The target was the N-terminal domain-containing delta/epsilon subunit of the ATP synthase F1 complex from Candidatus Beckwithbacteria.

Target sequence: MAEDKSKLHLIIVDPDKIIYEGDALRVFAPGKIAELALLPQHTPLYSELTAGTIKVEEVSGGNQEFKIDGGVAKIQNNELHILIGF

Its site lay mostly on β-strands, with adjoining loops. Val13, Pro15, Val72, Leu83 and Phe86 offered nonpolar surface, and around them stood Asp16, Tyr46, Ser47, Glu48, Lys74 and His81. The binder was a 94-residue minibinder that faced this site with its second and fourth helices.

Starting design: DEQEEEEESESRRRIRKQFLRELFNMFEDLIGIFFPGKTFDFDFDYDIATAELFLEEFERLAKEVDPGDEDARVFSKAIKMFKLFLEREKREQQ

Every structure and outcome described here was computed, and none was measured. Each step introduced one or more mutations into the working design, the best binder found up to that point, and was judged against it.

The first step changed Ile48 to Leu, Asp71 to Asn and Val74 to Ala, and with these in place the binder was predicted to outperform the starting design. On helix 4, Ala74 kept the valine's contact with target Tyr46 and Ser47 but no longer reached Glu48, while Asn71 grazed Tyr46. Position 48, on helix 3, had no lasting contact in either form, and binder Arg16 lost its salt bridge to target Asp16. A smaller side chain may have let the helix seat more comfortably, but no mutation was tested alone. All three were carried forward.

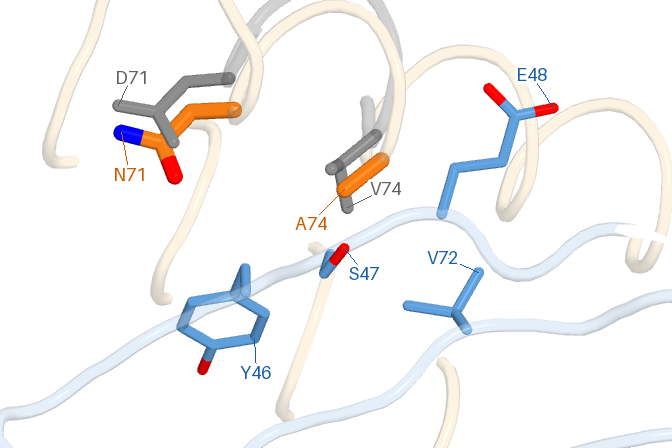
Val74 to Ala and Asp71 to Asn near target Tyr46, Ser47 and Glu48, with old side chains in gray, new ones in orange and target residues in blue. These views use one predicted model apiece and draw its polar contacts as dashes; the discussion ignores those that don't recur across predictions.

Next came Met26 to Ile, which raised the computed affinity above that of the working design. From helix 2, the methionine had rested against target Tyr46, Val72 and Leu83. Isoleucine gave up Tyr46 and met Lys74 instead, while binder Lys77 lost touch with Val72. A branched side chain has less freedom to lose on burial than methionine, which may have suited this flat strand surface. The mutation was kept.

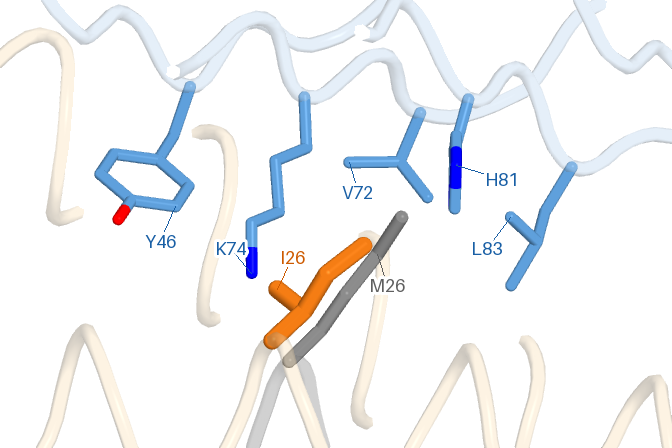
Met26 to Ile beside target Tyr46, Val72, Lys74 and Leu83.

Combining Phe19 to Ile, Asn25 to Tyr and Asn71 to Leu greatly reduced predicted affinity. The ring of Phe19, on helix 2, had spanned target Val13, Asp14, Pro15, Leu83 and Phe86, whereas isoleucine lay toward Pro15, Asp16 and Lys17. Binder Glu22 and Leu23 also came away from Leu83. New contacts, including Tyr25 with target His81 and Leu71 with Tyr46, did not compensate. Loss of the ring was the likeliest cause, although this step could not separate the mutations, and all were discarded.

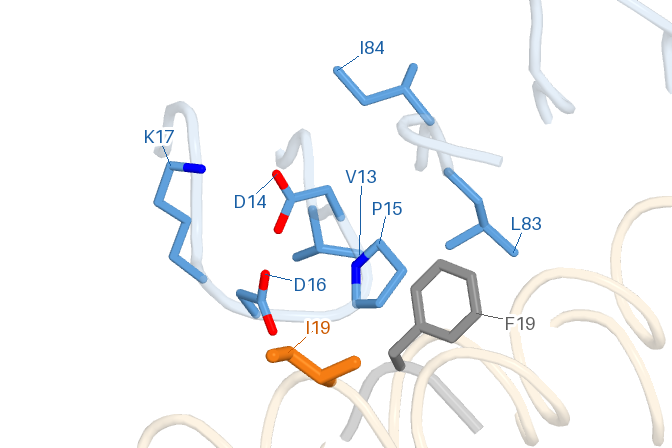
Phe19 to Ile among target Val13, Pro15, Asp16, Lys17 and Leu83.

Under Leu84 to Lys, modelled affinity held roughly steady. Both side chains leaned from helix 4 against target Phe86. The methylene groups of lysine can stand in for an aliphatic residue where the charged tip remains in water, as it probably did here. The working design kept its leucine.

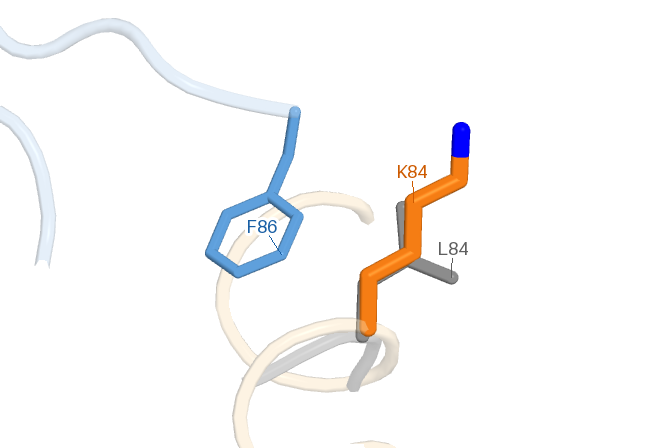
Leu84 to Lys next to target Phe86.

The model suggested that Arg88 to Met left affinity about where it was. Arginine, on helix 4, had touched target Pro15 and paired with Asp16. Methionine lay against Pro15 and Phe86, and binder Arg16 resumed its own salt bridge to Asp16. That exchange of partners may have covered the loss, and the mutation was not adopted.

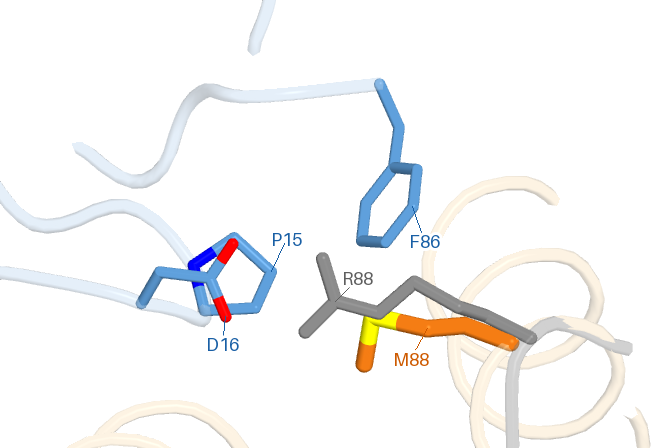
Arg88 to Met near target Pro15, Asp16 and Phe86.

A variant with Arg73 to Ala and Arg88 to Ser was expected to bind about as well as the working design. Position 73, on helix 4, only skimmed target Lys32 and Glu48 with either side chain. Ser88 made no stable contact, and Arg16 again took over the pairing with target Asp16. The two arginines seemed dispensable, but removing them brought no advantage, so they stayed.

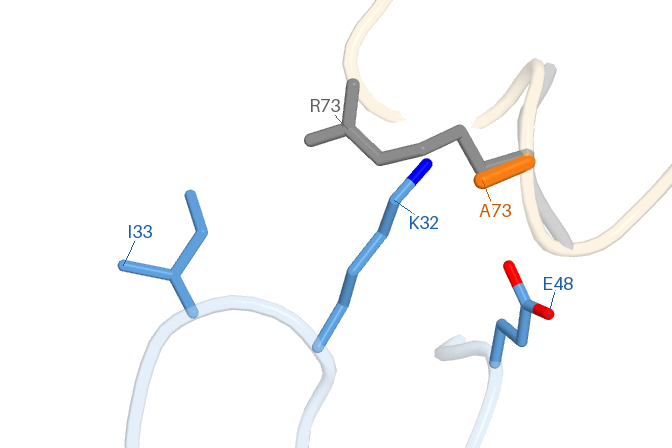
Arg73 to Ala near target Lys32, Ile33 and Glu48.

With Ile15 to Asn and Ala74 to Ile in place, the binder fell far below the working design in the prediction. Asn15, on helix 2, still lay against target Asp16 and Lys17 and added a hydrogen bond to the Asp16 backbone. Ile74 met Tyr46 and Ser47 as alanine had. Farther along helix 4, however, Met81 lost target Gly71 and Ile84, and Lys77 lost a hydrogen bond to the Phe86 backbone. Added bulk at 74 may have displaced the helix, or a polar residue at 15 may have been costly to bury. Neither mutation was kept.

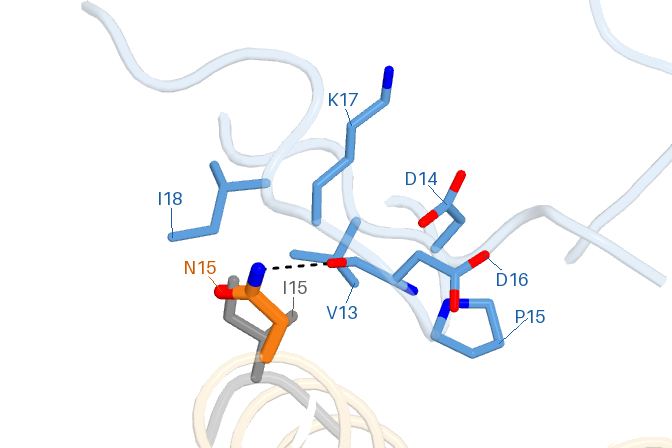
Ile15 to Asn beside target Asp16 and Lys17.

For Phe19 to Val alone, the computed affinity was much lower than the working design's. Valine retained target Val13, Pro15 and Phe86 but fell short of Asp14 and Leu83. Binder Met81 also lost target Ile84, and Lys77 its bond to the Phe86 backbone. This rejected mutation isolated position 19 and, together with the earlier isoleucine variant, suggested that the patch needed a broad side chain to cover it.

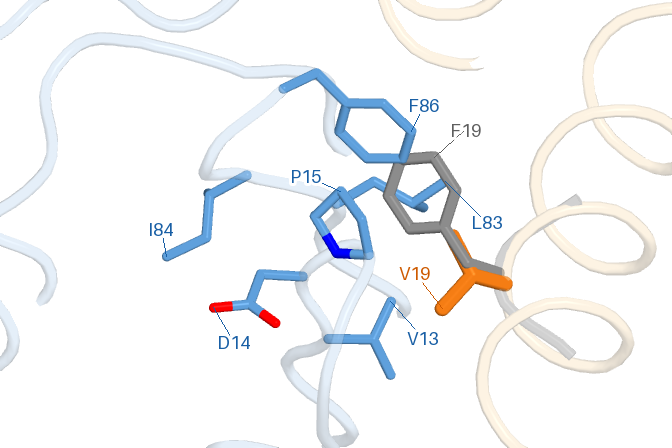
Phe19 to Val among target Val13, Asp14, Pro15, Leu83 and Phe86.

The pair Leu23 to Val and Leu84 to Arg sharply reduced predicted affinity and was dropped. Val23, on helix 2, still touched target Leu83, and Arg84 still touched Phe86, so the contacts did not explain the decline. Because position 84 had tolerated lysine, suspicion fell on valine, which is shorter than leucine and less favorable in a helix. The arginine could not be ruled out.

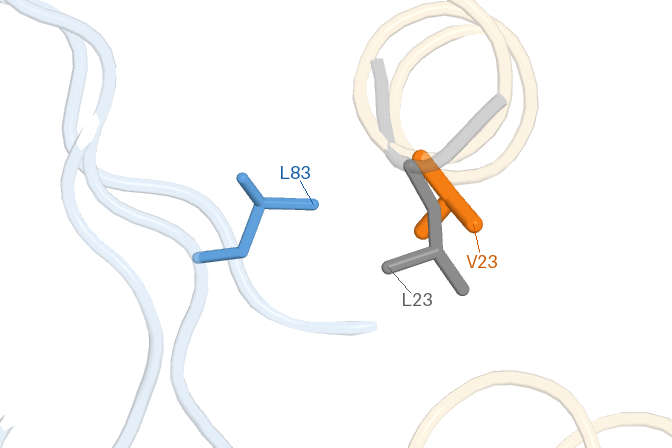
Leu23 to Val next to target Leu83.

Under Glu8 to Pro and Glu22 to Leu, modelled affinity went up. Position 8 sat in a loop and made no sustained contact before or after. On helix 2, Glu22 had hydrogen-bonded to target His81 while lying against it and Leu83. Leucine gave up the bond and kept both neighbors. Sparing a carboxylate the cost of shedding water beside Leu83 was a plausible benefit, though the proline may have contributed. Both mutations entered the working design.

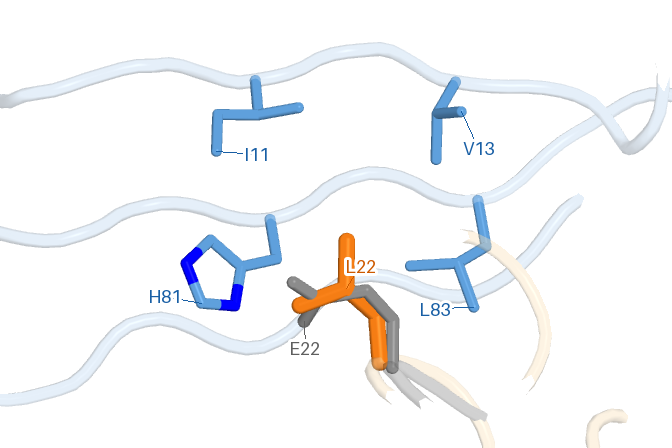
Glu22 to Leu near target Ile11, Val13, His81 and Leu83.

The model suggested that Leu30 to Phe with Lys77 to His left affinity far lower than before. Phe30, on helix 2, met target Tyr46 as leucine had. His77, on helix 4, preserved the lysine's contacts with Glu48 and Gly71, hydrogen-bonded to Glu48 and reached Val72. These contacts gave no clear reason for the drop. Rigid rings may have fitted less well than the side chains they replaced, or the positive charge near Glu48 may have been missed. The pair was set aside.

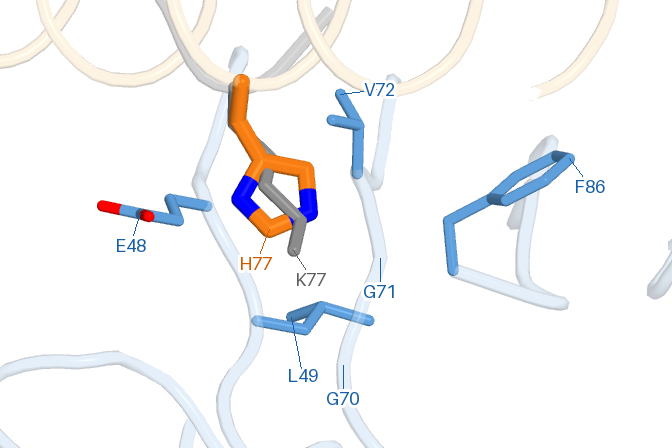
Lys77 to His near target Glu48, Gly71 and Val72.

The Arg16 to Leu variant was expected to bind less tightly than the working design. On helix 2, Arg16 had formed a main-chain hydrogen bond with target Pro15, and leucine made a nonpolar contact there instead. Binder Ile26 picked up target Leu83, but Phe19 lost Phe86. Since a main-chain bond does not require arginine, the cost may have come from disturbing Phe19 or from removing a positive charge near target Asp16. Arginine was retained.

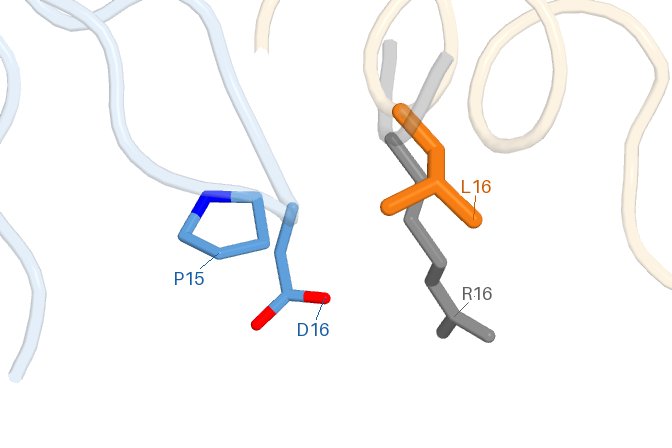
Arg16 to Leu beside target Pro15 and Asp16.

With Glu5 to Gly, Gln18 to Leu and Phe54 to Gln in place, the binder roughly matched the working design in the model. Positions 5 and 54, on helices 1 and 3, had no persistent contact with the target. Leu18, on helix 2, settled against target Ile18, which the glutamine had only brushed. This extra contact at the rim yielded no net gain, and none of the three was adopted.

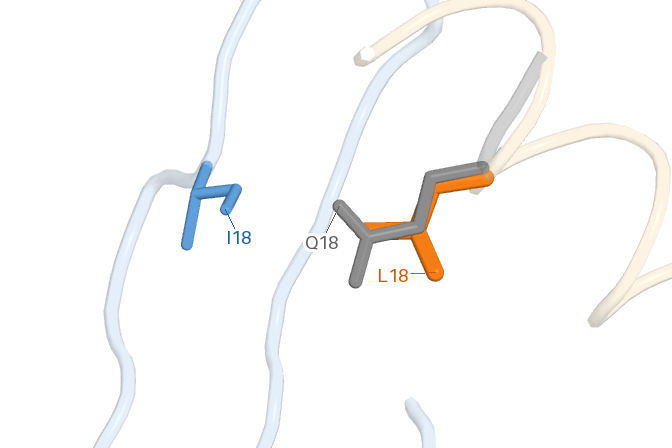
Gln18 to Leu next to target Ile18.

After Lys80 to Arg, Leu84 to Lys and Arg88 to Ser, the computed affinity was essentially the same. Arg80 reached from helix 4 to form a new salt bridge with target Glu48, and Lys84 maintained contact with Phe86. Ser88 relinquished target Asp16, which paired with binder Arg16 once more. Exposed ion pairs compete with water, which may explain why rearranging them mattered so little. The working design was left unchanged.

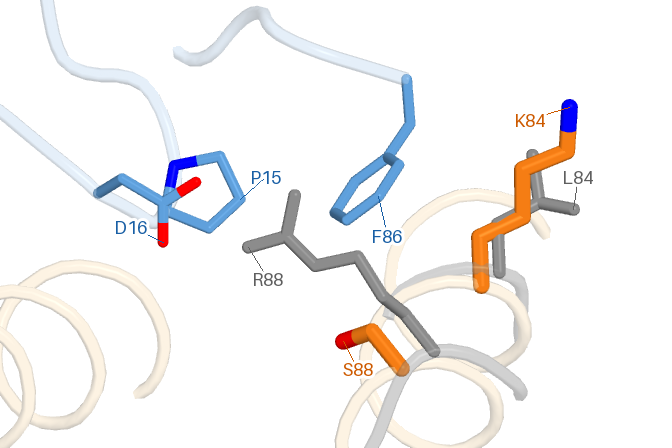
Arg88 to Ser and Leu84 to Lys near target Pro15, Asp16 and Phe86.

Leu84 to Lys, tried alone again now that Pro8 and Leu22 were present, was about neutral for predicted affinity. Lysine once more replaced leucine against target Phe86, supporting the view that a hydrocarbon stem sufficed there. It was not taken up.

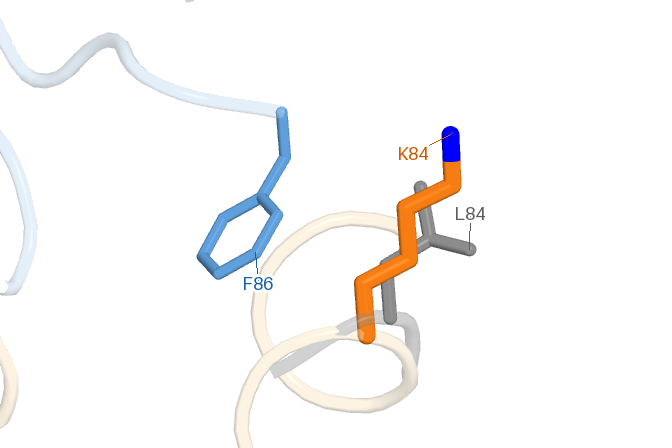
Leu84 to Lys alongside target Phe86.

Under Ile26 to Lys, Phe85 to Tyr and Arg88 to Leu, modelled affinity went down steeply. The variant could not be placed reliably on the target, so its contacts were unknown. Previously, Ile26 had covered target Val72 and Lys74, Phe85 on helix 4 had met Pro15 and Phe86, and Arg88 had paired with Asp16. A lysine at 26 would bring charge onto nonpolar surface beside another lysine, making it the leading suspect, although the tyrosine hydroxyl might also have interfered. All three were discarded.

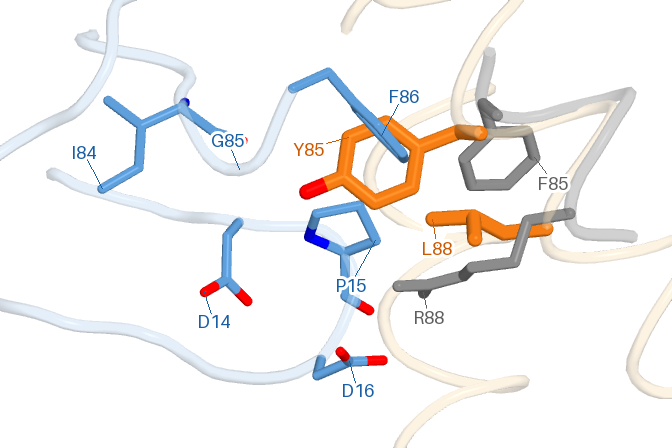
Phe85 to Tyr and Arg88 to Leu near target Pro15, Asp16 and Phe86, with the variant superimposed on the earlier design's pose.

The model suggested that Arg12 to Val left affinity much as before. Both side chains, on helix 2, made only glancing contact with target Pro15 and Asp16, and binder Arg16 formed its salt bridge to Asp16 in the variant. Position 12 appeared peripheral, and the arginine stayed.

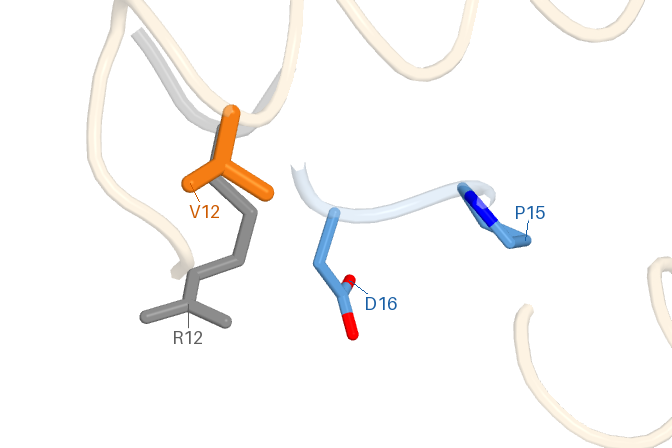
Arg12 to Val near target Pro15 and Asp16.

The Met81 to Phe variant was expected to bind about as tightly as the working design. From helix 4, the ring covered the same target residues as methionine, namely Gly71, Val72, Leu83, Ile84 and Phe86, and binder Lys77 gained a salt bridge to Glu48. This surface apparently accepted either large nonpolar side chain, and methionine was kept.

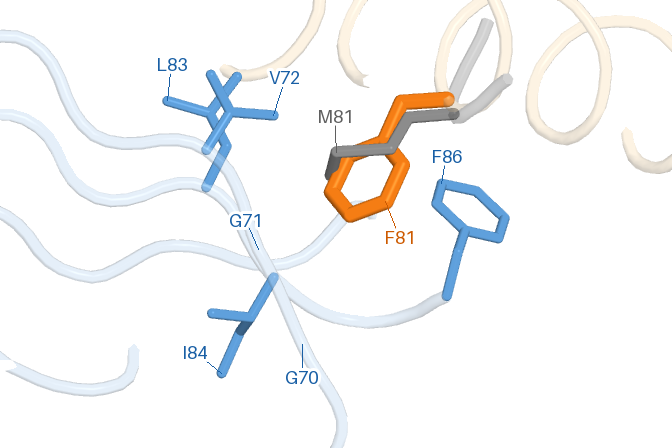
Met81 to Phe among target Gly71, Val72, Leu83, Ile84 and Phe86.

With Arg12 to Lys in place, the binder was predicted to perform on a par with the working design. Lysine kept the faint contact with target Pro15 and lost that with Asp16. As with valine, the position seemed indifferent, and the mutation was not carried forward.

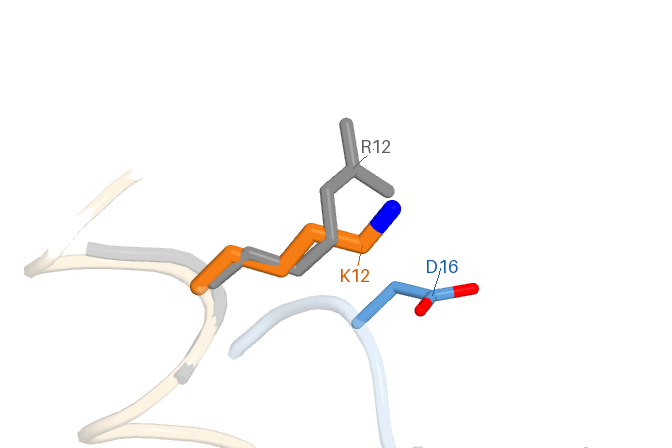
Arg12 to Lys near target Asp16.

The best design overall was the one carrying Glu8 to Pro, Glu22 to Leu, Met26 to Ile, Ile48 to Leu, Asp71 to Asn and Val74 to Ala. It was predicted to bind far better than the starting design, and its interface was modelled with confidence.

Final design: DEQEEEEPSESRRRIRKQFLRLLFNIFEDLIGIFFPGKTFDFDFDYDLATAELFLEEFERLAKEVDPGDENARAFSKAIKMFKLFLEREKREQQ

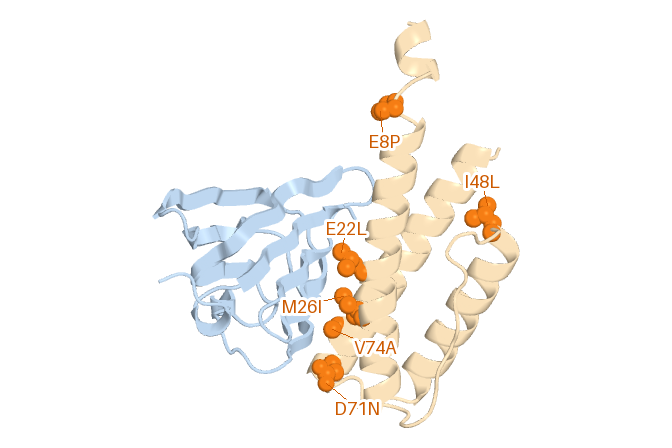
The final complex, with the target in pale blue, the binder in pale orange and the side chains that differ from the start as orange spheres.

The predictions favored a continuous nonpolar face across target Val13, Pro15, Val72, Leu83 and Phe86. On the binder, this meant a broad aromatic ring at 19, isoleucine over methionine at 26, and a large nonpolar residue, methionine or phenylalanine, at 81, with Phe85 alongside. Evidence from combined mutations also pointed to leucine at 22 and 23, isoleucine at 15 and a small residue at 74.

At the margins, the predictions favored arginine over leucine at binder position 16. The best design also retained Leu30 against target Tyr46 and Lys77 beside Glu48, as well as two untested polar anchors, Asp29 with target Tyr46 and Lys74 and Glu70 with Ser47. Binder positions 12, 73 and 88 tolerated change, and 84 accepted lysine. The clearest thing to avoid was shrinking Phe19. Charge at 26, a shorter residue at 23, bulk at 74 and rings at 30 and 77 were also suspect, though each was seen only alongside other mutations. Added hydrogen bonds and salt bridges did not, in these predictions, offer a substitute for a well-fitted nonpolar core.